Designing a nanobody against a BadM/Rrf2 family transcriptional regulator

Target sequence: MRITSKIDYAVRLAAELAAAYPSGDWVKADDLARAQDVPAQYVLGLVNTLKQAGLVVTHRGAGGGAKLALPPDRVPVADVIRAIDGPLASVGGTHVEDVEYRGSAVAVRDVWVGLRAAMRSVLDTVSLADVVAGELPPSVAGLIADDDAWRTRPNRRDTRPRGASSDSVTSA

Starting nanobody, numbered sequentially rather than by an antibody scheme: QLQLVESGGGLVQAGGSLRLSCTASGSSFLMGWFRQGPGKEREFVAYIYVSNGFTYYADSVKGRFTISRDNAKNTLYLQMNSLKSEDTAVYYCAASLRRTTEFDVWGKGTRVTVSS

In silico complex, binder last:
């Protein structure tokens, strides 16, 4: 999986709705856009996508806007991502457990299933309440306590004068 | 069991200031202030997340009220400045336990009266 601008915007909007949830107030699209620096042209579409997934409710009119449909502590970050982009991992639109490989590649399916499980162990564990509180579950906090987690791994193309293109790699 | 005890209410003239306190008997995840004016429904005022100090305010009090917390004393504060007659209400301290975002523990309230 690559964290796209659309996913990033949706998670930011969801976090803003989570912050407002205890107030009981409807949050207007313009206020969401301003609060999280999301381009206004994307906000209504993202809110509607979250609504269709059952994560957001909306009310039209002068006093209306959007709210989370559920308490923030019951909305994992993964649900926001799935609402925008579908499954955390897939191969050409096929679920990772359903892809068949052969010969020297037969274990590649296991690699993708393992990747999806690792993504779920973070993204299904962290709620929107955890995000607003700035306090991640211990298993996730343990992952980011490692200094190596904060370092970007160099791309092999970046270390060569010229050469082969990067091969494509499916991400969750 | 978590217990919440408010104090600091009283009579104050419009434009004045008042600080409310709420002492908690234990830890919480989220703490906040609500108020109920004469003949009105209880309404949200402000909250604070205990872990990182993130705050959120009702529009009607932004810029005039400040919520804060003393972690060592388990005490929640509401500093109320530039008070208006419409701020007259019983103010309730509220808390949420264990990573929930619904307020399930409530104090008995403290009365604030703003005279013109």
């Amino acid at each position: 999986m690559r964290i796209t601008s659309k996913i990033d915007y949706a998670v930011r909007l969801a976090a803003e709705l989570a912050a407002a949830y205890p107030s009981g107030d409807w949050v207007k699209a313009d206020d969401l856009a301003r609060a999280q620096d999301v381009p206004a042209q994307y906000v209504l579409g993202l809110v509607n996508t979250l609504k269709q997934a059952g994560l957001v409710v909306t009310h039209r009119g002068a006093g209306g806007g959007a709210k989370l449909a559920l308490p923030p502590d019951r909305v994992p970050v993964a649900d926001v991502i799935r609402a925008i982009d579908g499954p955390l991992a897939s191969v050409g639109g096929t679920h990772v457990e359903d892809v068949e490989y052969r010969g020297s590649a037969v274990a590649v399916r296991d690699v993708w299933v393992g990747l999806r499980a690792a993504m779920r162990s973070v993204l299904d564990t962290v709620s929107l309440a955890d995000v607003v509180a700035g306090e991640l579950p211990p298993s996730v906090a343990g992952l980011i306590a490692d200094d190596d987690a904060w370092r970007t791994r160099p791309n092999r193309r970046d270390t060569r004068p010229r050469g082969a293109s990067s091969d494509s790699v499916t991400s969750a | 069991q978590l217990q919440l005890v408010e104090s600091g209410g009283g009579l104050v003239q419009a434009g004045g200031s008042l600080r409310l306190s709420c002492t908690a008997s234990g830890s919480s995840f989220l703490m906040g202030w609500f108020r109920q004016g004469p003949g009105k429904e209880r309404e949200f005022v402000a909250y604070i997340y205990v872990s990182n100090g993130f705050t959120y305010y009702a529009d009607s009090v932004k810029g005039r009220f400040t919520i804060s917390r003393d972690n060592a004393k388990n005490t929640l504060y509401l500093q109320m400045n530039s008070l208006k007659s419409e701020d007259t209400a019983v103010y309730y301290c509220a808390a949420s336990l264990r990573r929930t975002t619904e307020f399930d523990v409530w104090g008995k309230g403290t009365r604030v009266t703003v005279s013109s």

All structures here are computed models, and the binding outcomes drawn from them are predictions, not measurements.

1. With Y49W, R99Y and T101L, the nanobody is predicted to bind far more weakly. In the parent (the best design so far), Y49 rests against target V132 and A133, R99 forms salt bridges with target D130 and E135, and T101 touches target P72 and hydrogen-bonds to D73. The variant has no reliable pose. Lost charge pairing or added bulk could be responsible, and the starting design remains the parent.

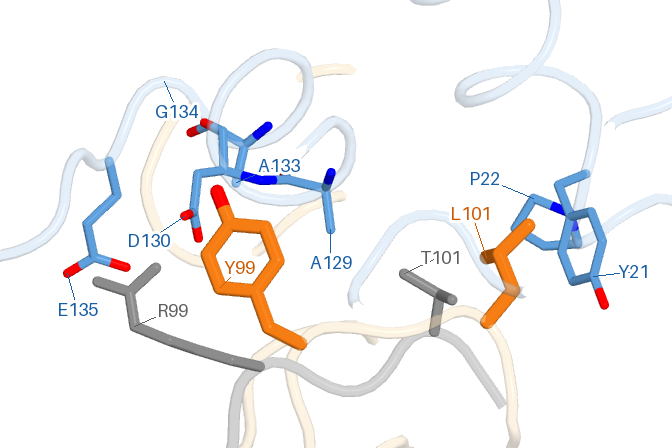
R99Y and T101L overlaid on the parent's pose near target P22, D130 and E135, with old side chains gray, new ones orange and target residues blue. Only one of the repeated predictions is pictured each time, with dashes for its possible hydrogen bonds; a bond that most other predictions lack is treated as absent in the text.

2. R99L alone is predicted to be strongly deleterious. Leucine cannot replace arginine's salt bridges to target D130 and E135, and no convincing complex emerges. This acidic patch appears to need a positive partner, so R99 stays.

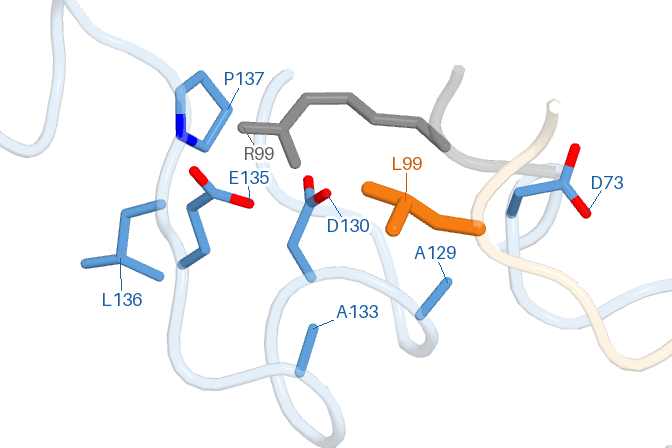
R99L overlaid on the parent's pose beside target D130 and E135.

3. N52F greatly reduces predicted binding. The binder's asparagine hydrogen-bonds to the backbone of target V132 and A133, at the end of a helix. Phenylalanine has no polar group to do this and may be too large for the space, which could explain why the variant cannot be placed with confidence.

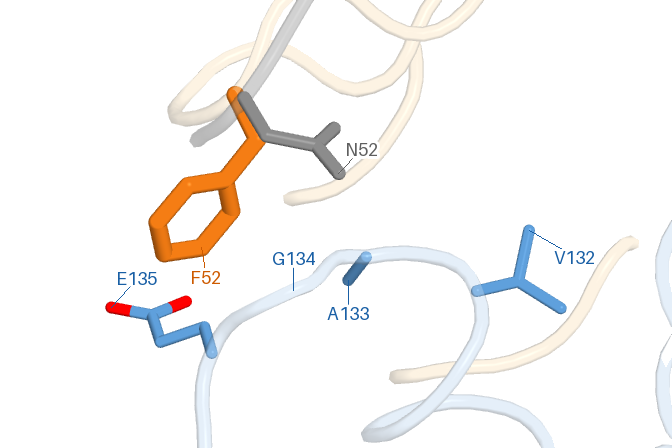
N52F overlaid on the parent's pose near target V132, A133 and G134.

4. The predicted effect of F29Y, Y47D and S51R is strongly negative. In the parent, F29 lies against target A129 and A133, Y47 covers target P22 and hydrogen-bonds to the A19 backbone, and S51 bonds to the target A133 backbone. The variant's placement is uncertain. Aspartate seems a poor substitute for a ring lying on proline, though the three effects cannot be separated here.

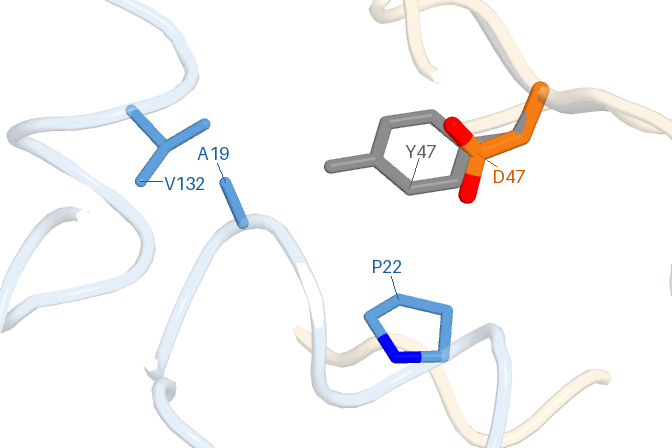
Y47D overlaid on the parent's pose near target A19, P22 and V132.

5. S51R on its own is predicted to be beneficial and is carried forward. Position 51 loses its hydrogen bond to the target A133 backbone but still touches target E135, while binder F29 gains contact with target E135 and binder T101 with target P22. A positive charge near glutamate may help, although R51 shows no salt bridge. The loss in step 4 therefore probably involves F29Y, Y47D or both.

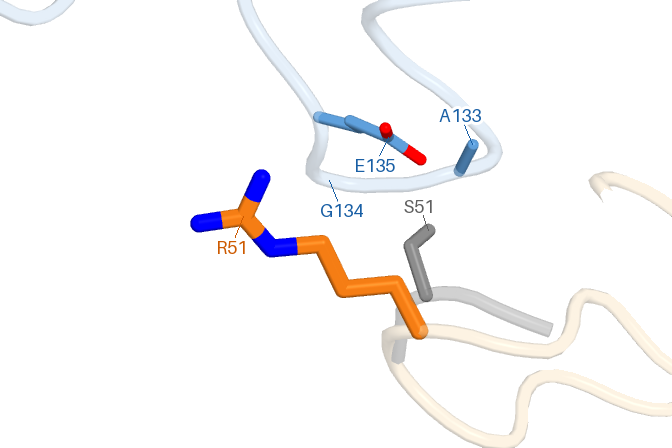
S51R beside target A133, G134 and E135.

6. Combining R51K, Y56K and R99E is predicted to be very harmful. The parent's R51 touches target E135, and its Y56 lies across target A19, A20 and S23 and hydrogen-bonds to D25. No dependable pose is found for the variant. R99E is a natural suspect, since it puts a negative charge where arginine pairs with target D130 and E135, but losing the Y56 ring may also matter.

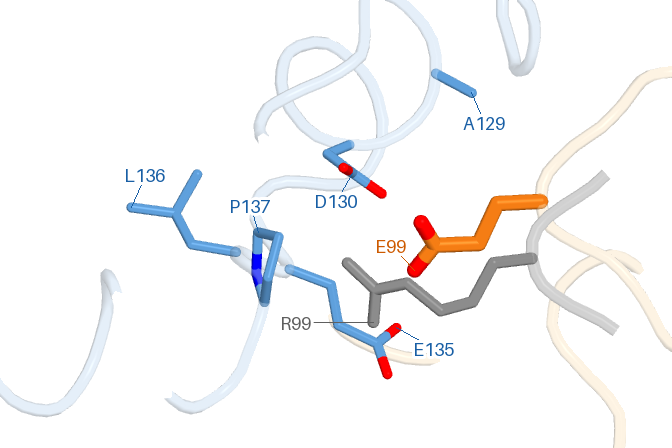
R99E overlaid on the parent's pose near target D130 and E135.

7. The T101P variant is predicted to bind much more weakly. Binder T101 touches target P22 and P72, and its backbone hydrogen-bonds to target D73. Proline lacks an amide hydrogen and restricts the backbone, so it may disturb that bond or reshape the binder's loop. Without a trustworthy pose, both remain inferences.

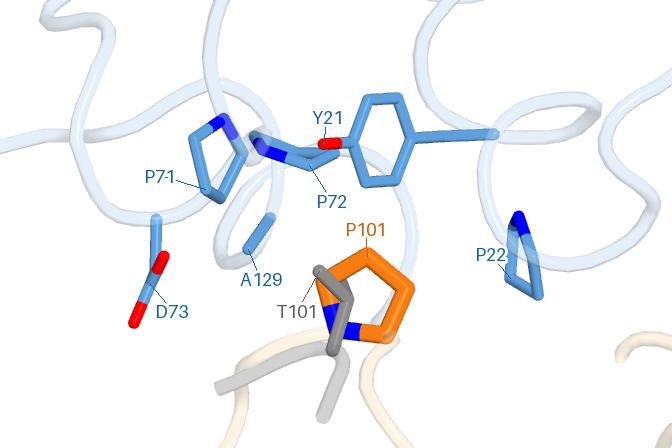
T101P among target Y21, P22, P72 and D73.

8. With F29R, N52T and F54Y, predicted binding is improved, and all three enter the parent. Binder R29 still touches target A133 and adds a salt bridge to D130 and a hydrogen bond to the A129 backbone. Binder T52 keeps the bond to the target V132 backbone but lets go of A133. Binder Y54 stays on target A19, leaves V132 and gains a hydrogen bond to E16. Elsewhere, binder Y47 bonds to the target A20 backbone, binder Y49 reaches target A19, and binder R99 loses contact with target E135. The new polar pairings plausibly outweigh the losses, but no single substitution can take the credit.

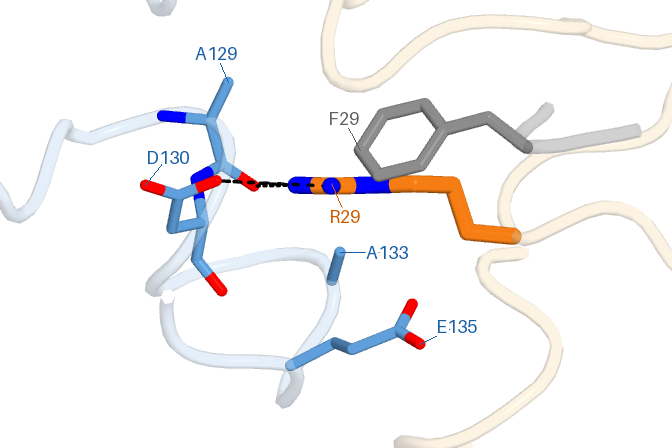
F29R beside target A129, D130, A133 and E135.

9. R29K, R99A and F103E together sharply reduce predicted binding. Binder K29 touches target A133 and E135, and binder A99 makes a backbone-to-backbone hydrogen bond with target D73, but both salt bridges to target D130 disappear. Binder F103 only grazes target P22, and its replacement has no stable contact. Binder L30 picks up target P22 while binder T101 loses target P72. Leaving D130 unpaired seems the likeliest cause.

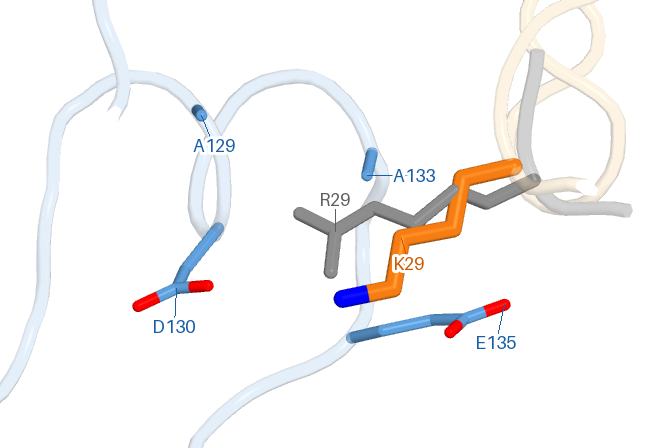
R29K near target A129, D130, A133 and E135.

10. Y49K has a large negative predicted effect. The parent's tyrosine sits on a nonpolar patch formed by target A19, V132 and A133, and the variant finds no well-defined binding mode. Lysine probably covers this patch poorly, and its charge would be costly to bury there.

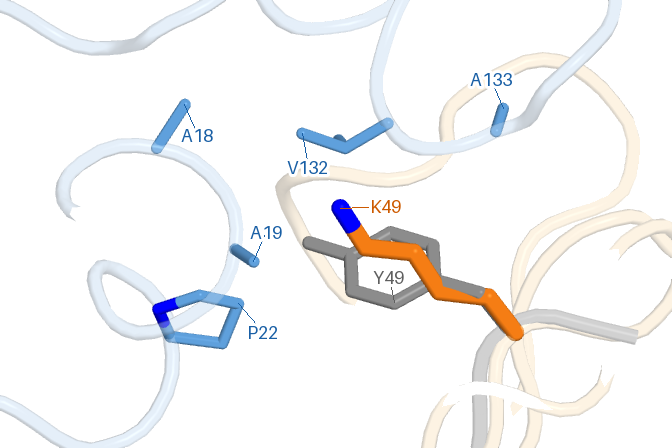
Y49K overlaid on the parent's pose against target A19, V132 and A133.

11. A variant carrying Y47I, R51Y and Y56N is predicted to bind far more weakly. In the parent, Y47 hydrogen-bonds to the target backbone at A19 and A20, R51 does so at target G134, and Y56 bonds to target D25 while resting on A20 and S23. Shrinking both tyrosines may remove too much contact, though the modeled complex is too uncertain to show this.

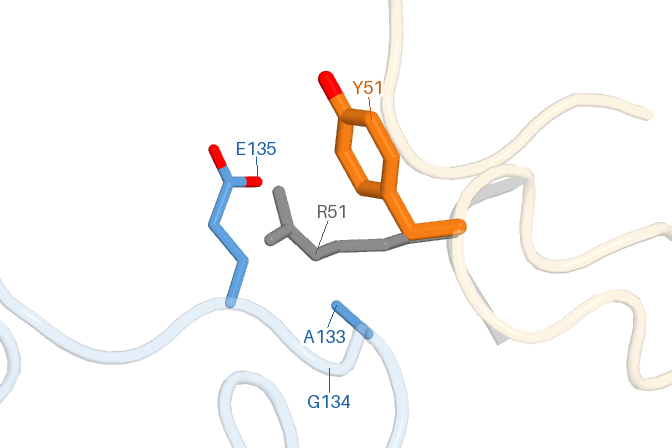
R51Y overlaid on the parent's pose near target A133, G134 and E135.

12. R51H, Y56F and R99Y are jointly predicted to be highly deleterious. Phenylalanine keeps the ring at binder position 56 but lacks the hydroxyl for bonding to target D25. Histidine may not reach the target G134 backbone, and tyrosine cannot form R99's salt bridge with target D130. No credible pose results, consistent with the other losses involving R99.

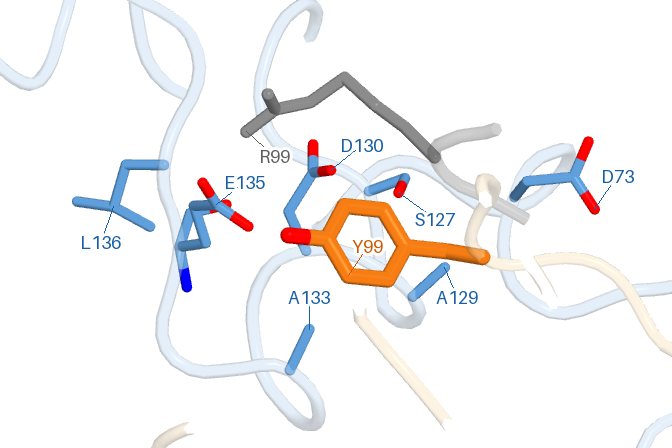
R99Y overlaid on the parent's pose near target A129, D130 and E135.

13. Predicted binding is reduced by R29H, Y47I and R99I, though less drastically than in the previous step. Binder H29 only brushes target E135 and binder I99 leans on it, so neither pairs with target D130. Binder I47 retains contact with target P22 but loses tyrosine's backbone hydrogen bonds. Binder Y49 gains a bond to the target A19 backbone and slips off A133, while binder T52 and Y56 lose their hydrogen bonds. Nonpolar contact apparently cannot make up for the missing polar interactions.

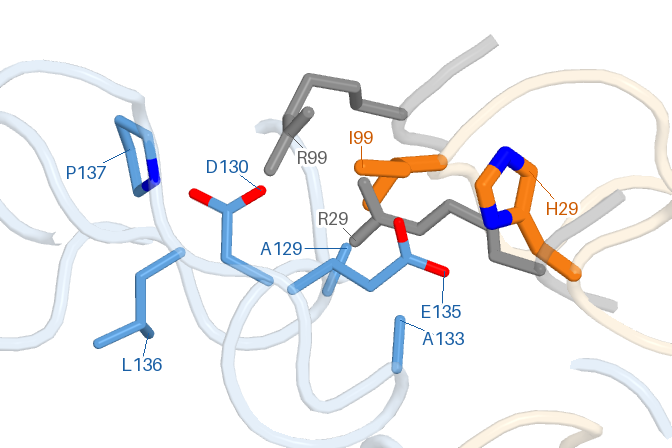
R99I and R29H near target D130, A133 and E135.

14. Y47G, Y49F and T52E are predicted to be severely harmful as a set. Glycine removes the binder ring that lies on target P22 and S23, and phenylalanine drops the hydroxyl from the ring on target A19, V132 and A133. Glutamate's side chain cannot donate a hydrogen bond to the target V132 backbone as threonine's can. The variant has no reliable placement, and each substitution's share is unknown.

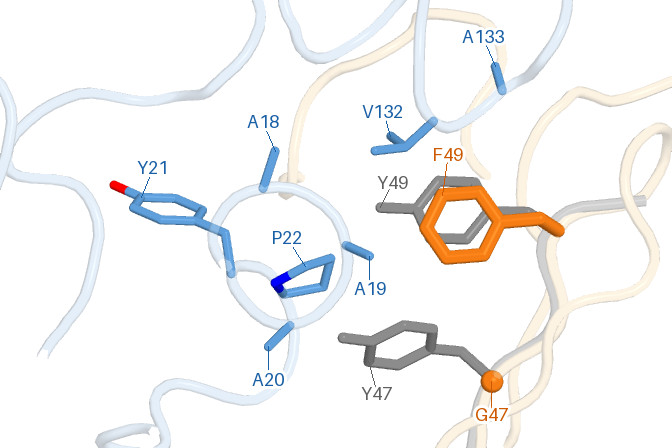
Y49F and Y47G overlaid on the parent's pose near target A19, P22 and V132.

15. S96T, T100N and T101V are predicted to be helpful together and are kept. Binder V101 touches target Y21, P22 and P72, where the parent's threonine reaches only P72. Binder position 100 stays against target D73, and position 96 has no lasting contact before or after. Binder R29 trades its bond to the target A129 backbone for a salt bridge and backbone hydrogen bond with E135, and binder Y49 loses target A133. Valine is shaped like threonine but nonpolar, so it plausibly suits these three rings, although its effect is not isolated.

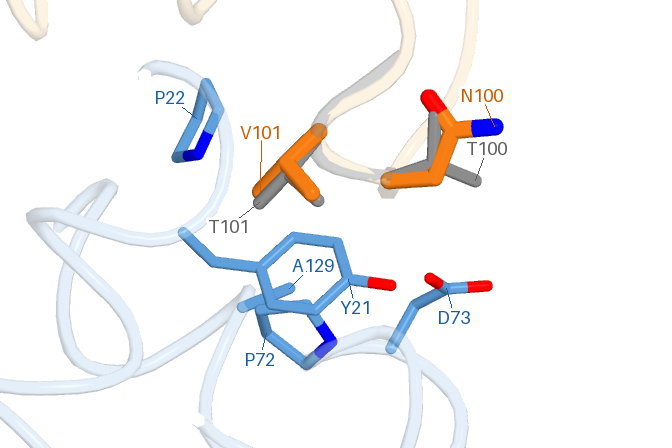
T101V and T100N beside target Y21, P22, P72 and D73.

The design from step 15 is the best overall, carrying F29R, S51R, N52T, F54Y, S96T, T100N and T101V. It is predicted to bind much more tightly than the starting nanobody, with moderate confidence in the modeled interface.

Final sequence: QLQLVESGGGLVQAGGSLRLSCTASGSSRLMGWFRQGPGKEREFVAYIYVRTGYTYYADSVKGRFTISRDNAKNTLYLQMNSLKSEDTAVYYCAATLRRNVEFDVWGKGTRVTVSS

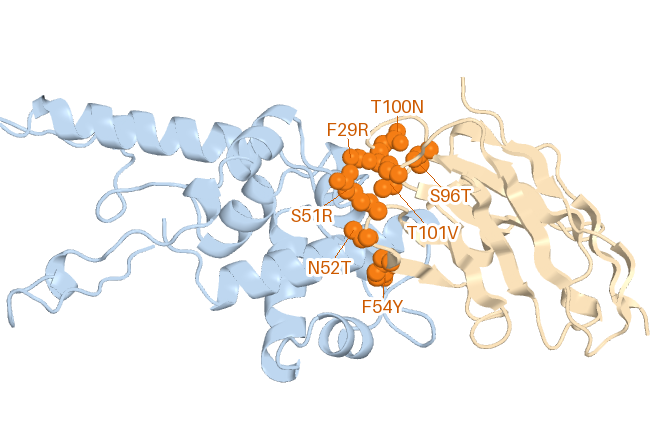
The final complex, with the target pale blue, the binder pale orange and side chains that differ from the start as orange spheres.

Against this target, the predictions favor positive charge facing D130 and E135, supplied by arginines at binder positions 29, 51 and 99. Single substitutions support R51 and R99, while the evidence for R29 comes from combinations. They also favor tyrosines at binder positions 47, 49, 54 and 56, which cover target A19, A20, P22, S23 and V132 and hydrogen-bond to the target backbone, E16 and D25. A small hydrogen-bond donor, asparagine or threonine, appears to suit binder position 52, and a compact branched residue such as valine suits position 101.

The changes to avoid, as far as the predictions go, are removing the charge at binder position 99 or introducing lysine at 49, a bulky ring at 52 or proline at 101. Replacing binder Y47 or Y56 also accompanies weaker predicted binding every time, but always alongside other substitutions.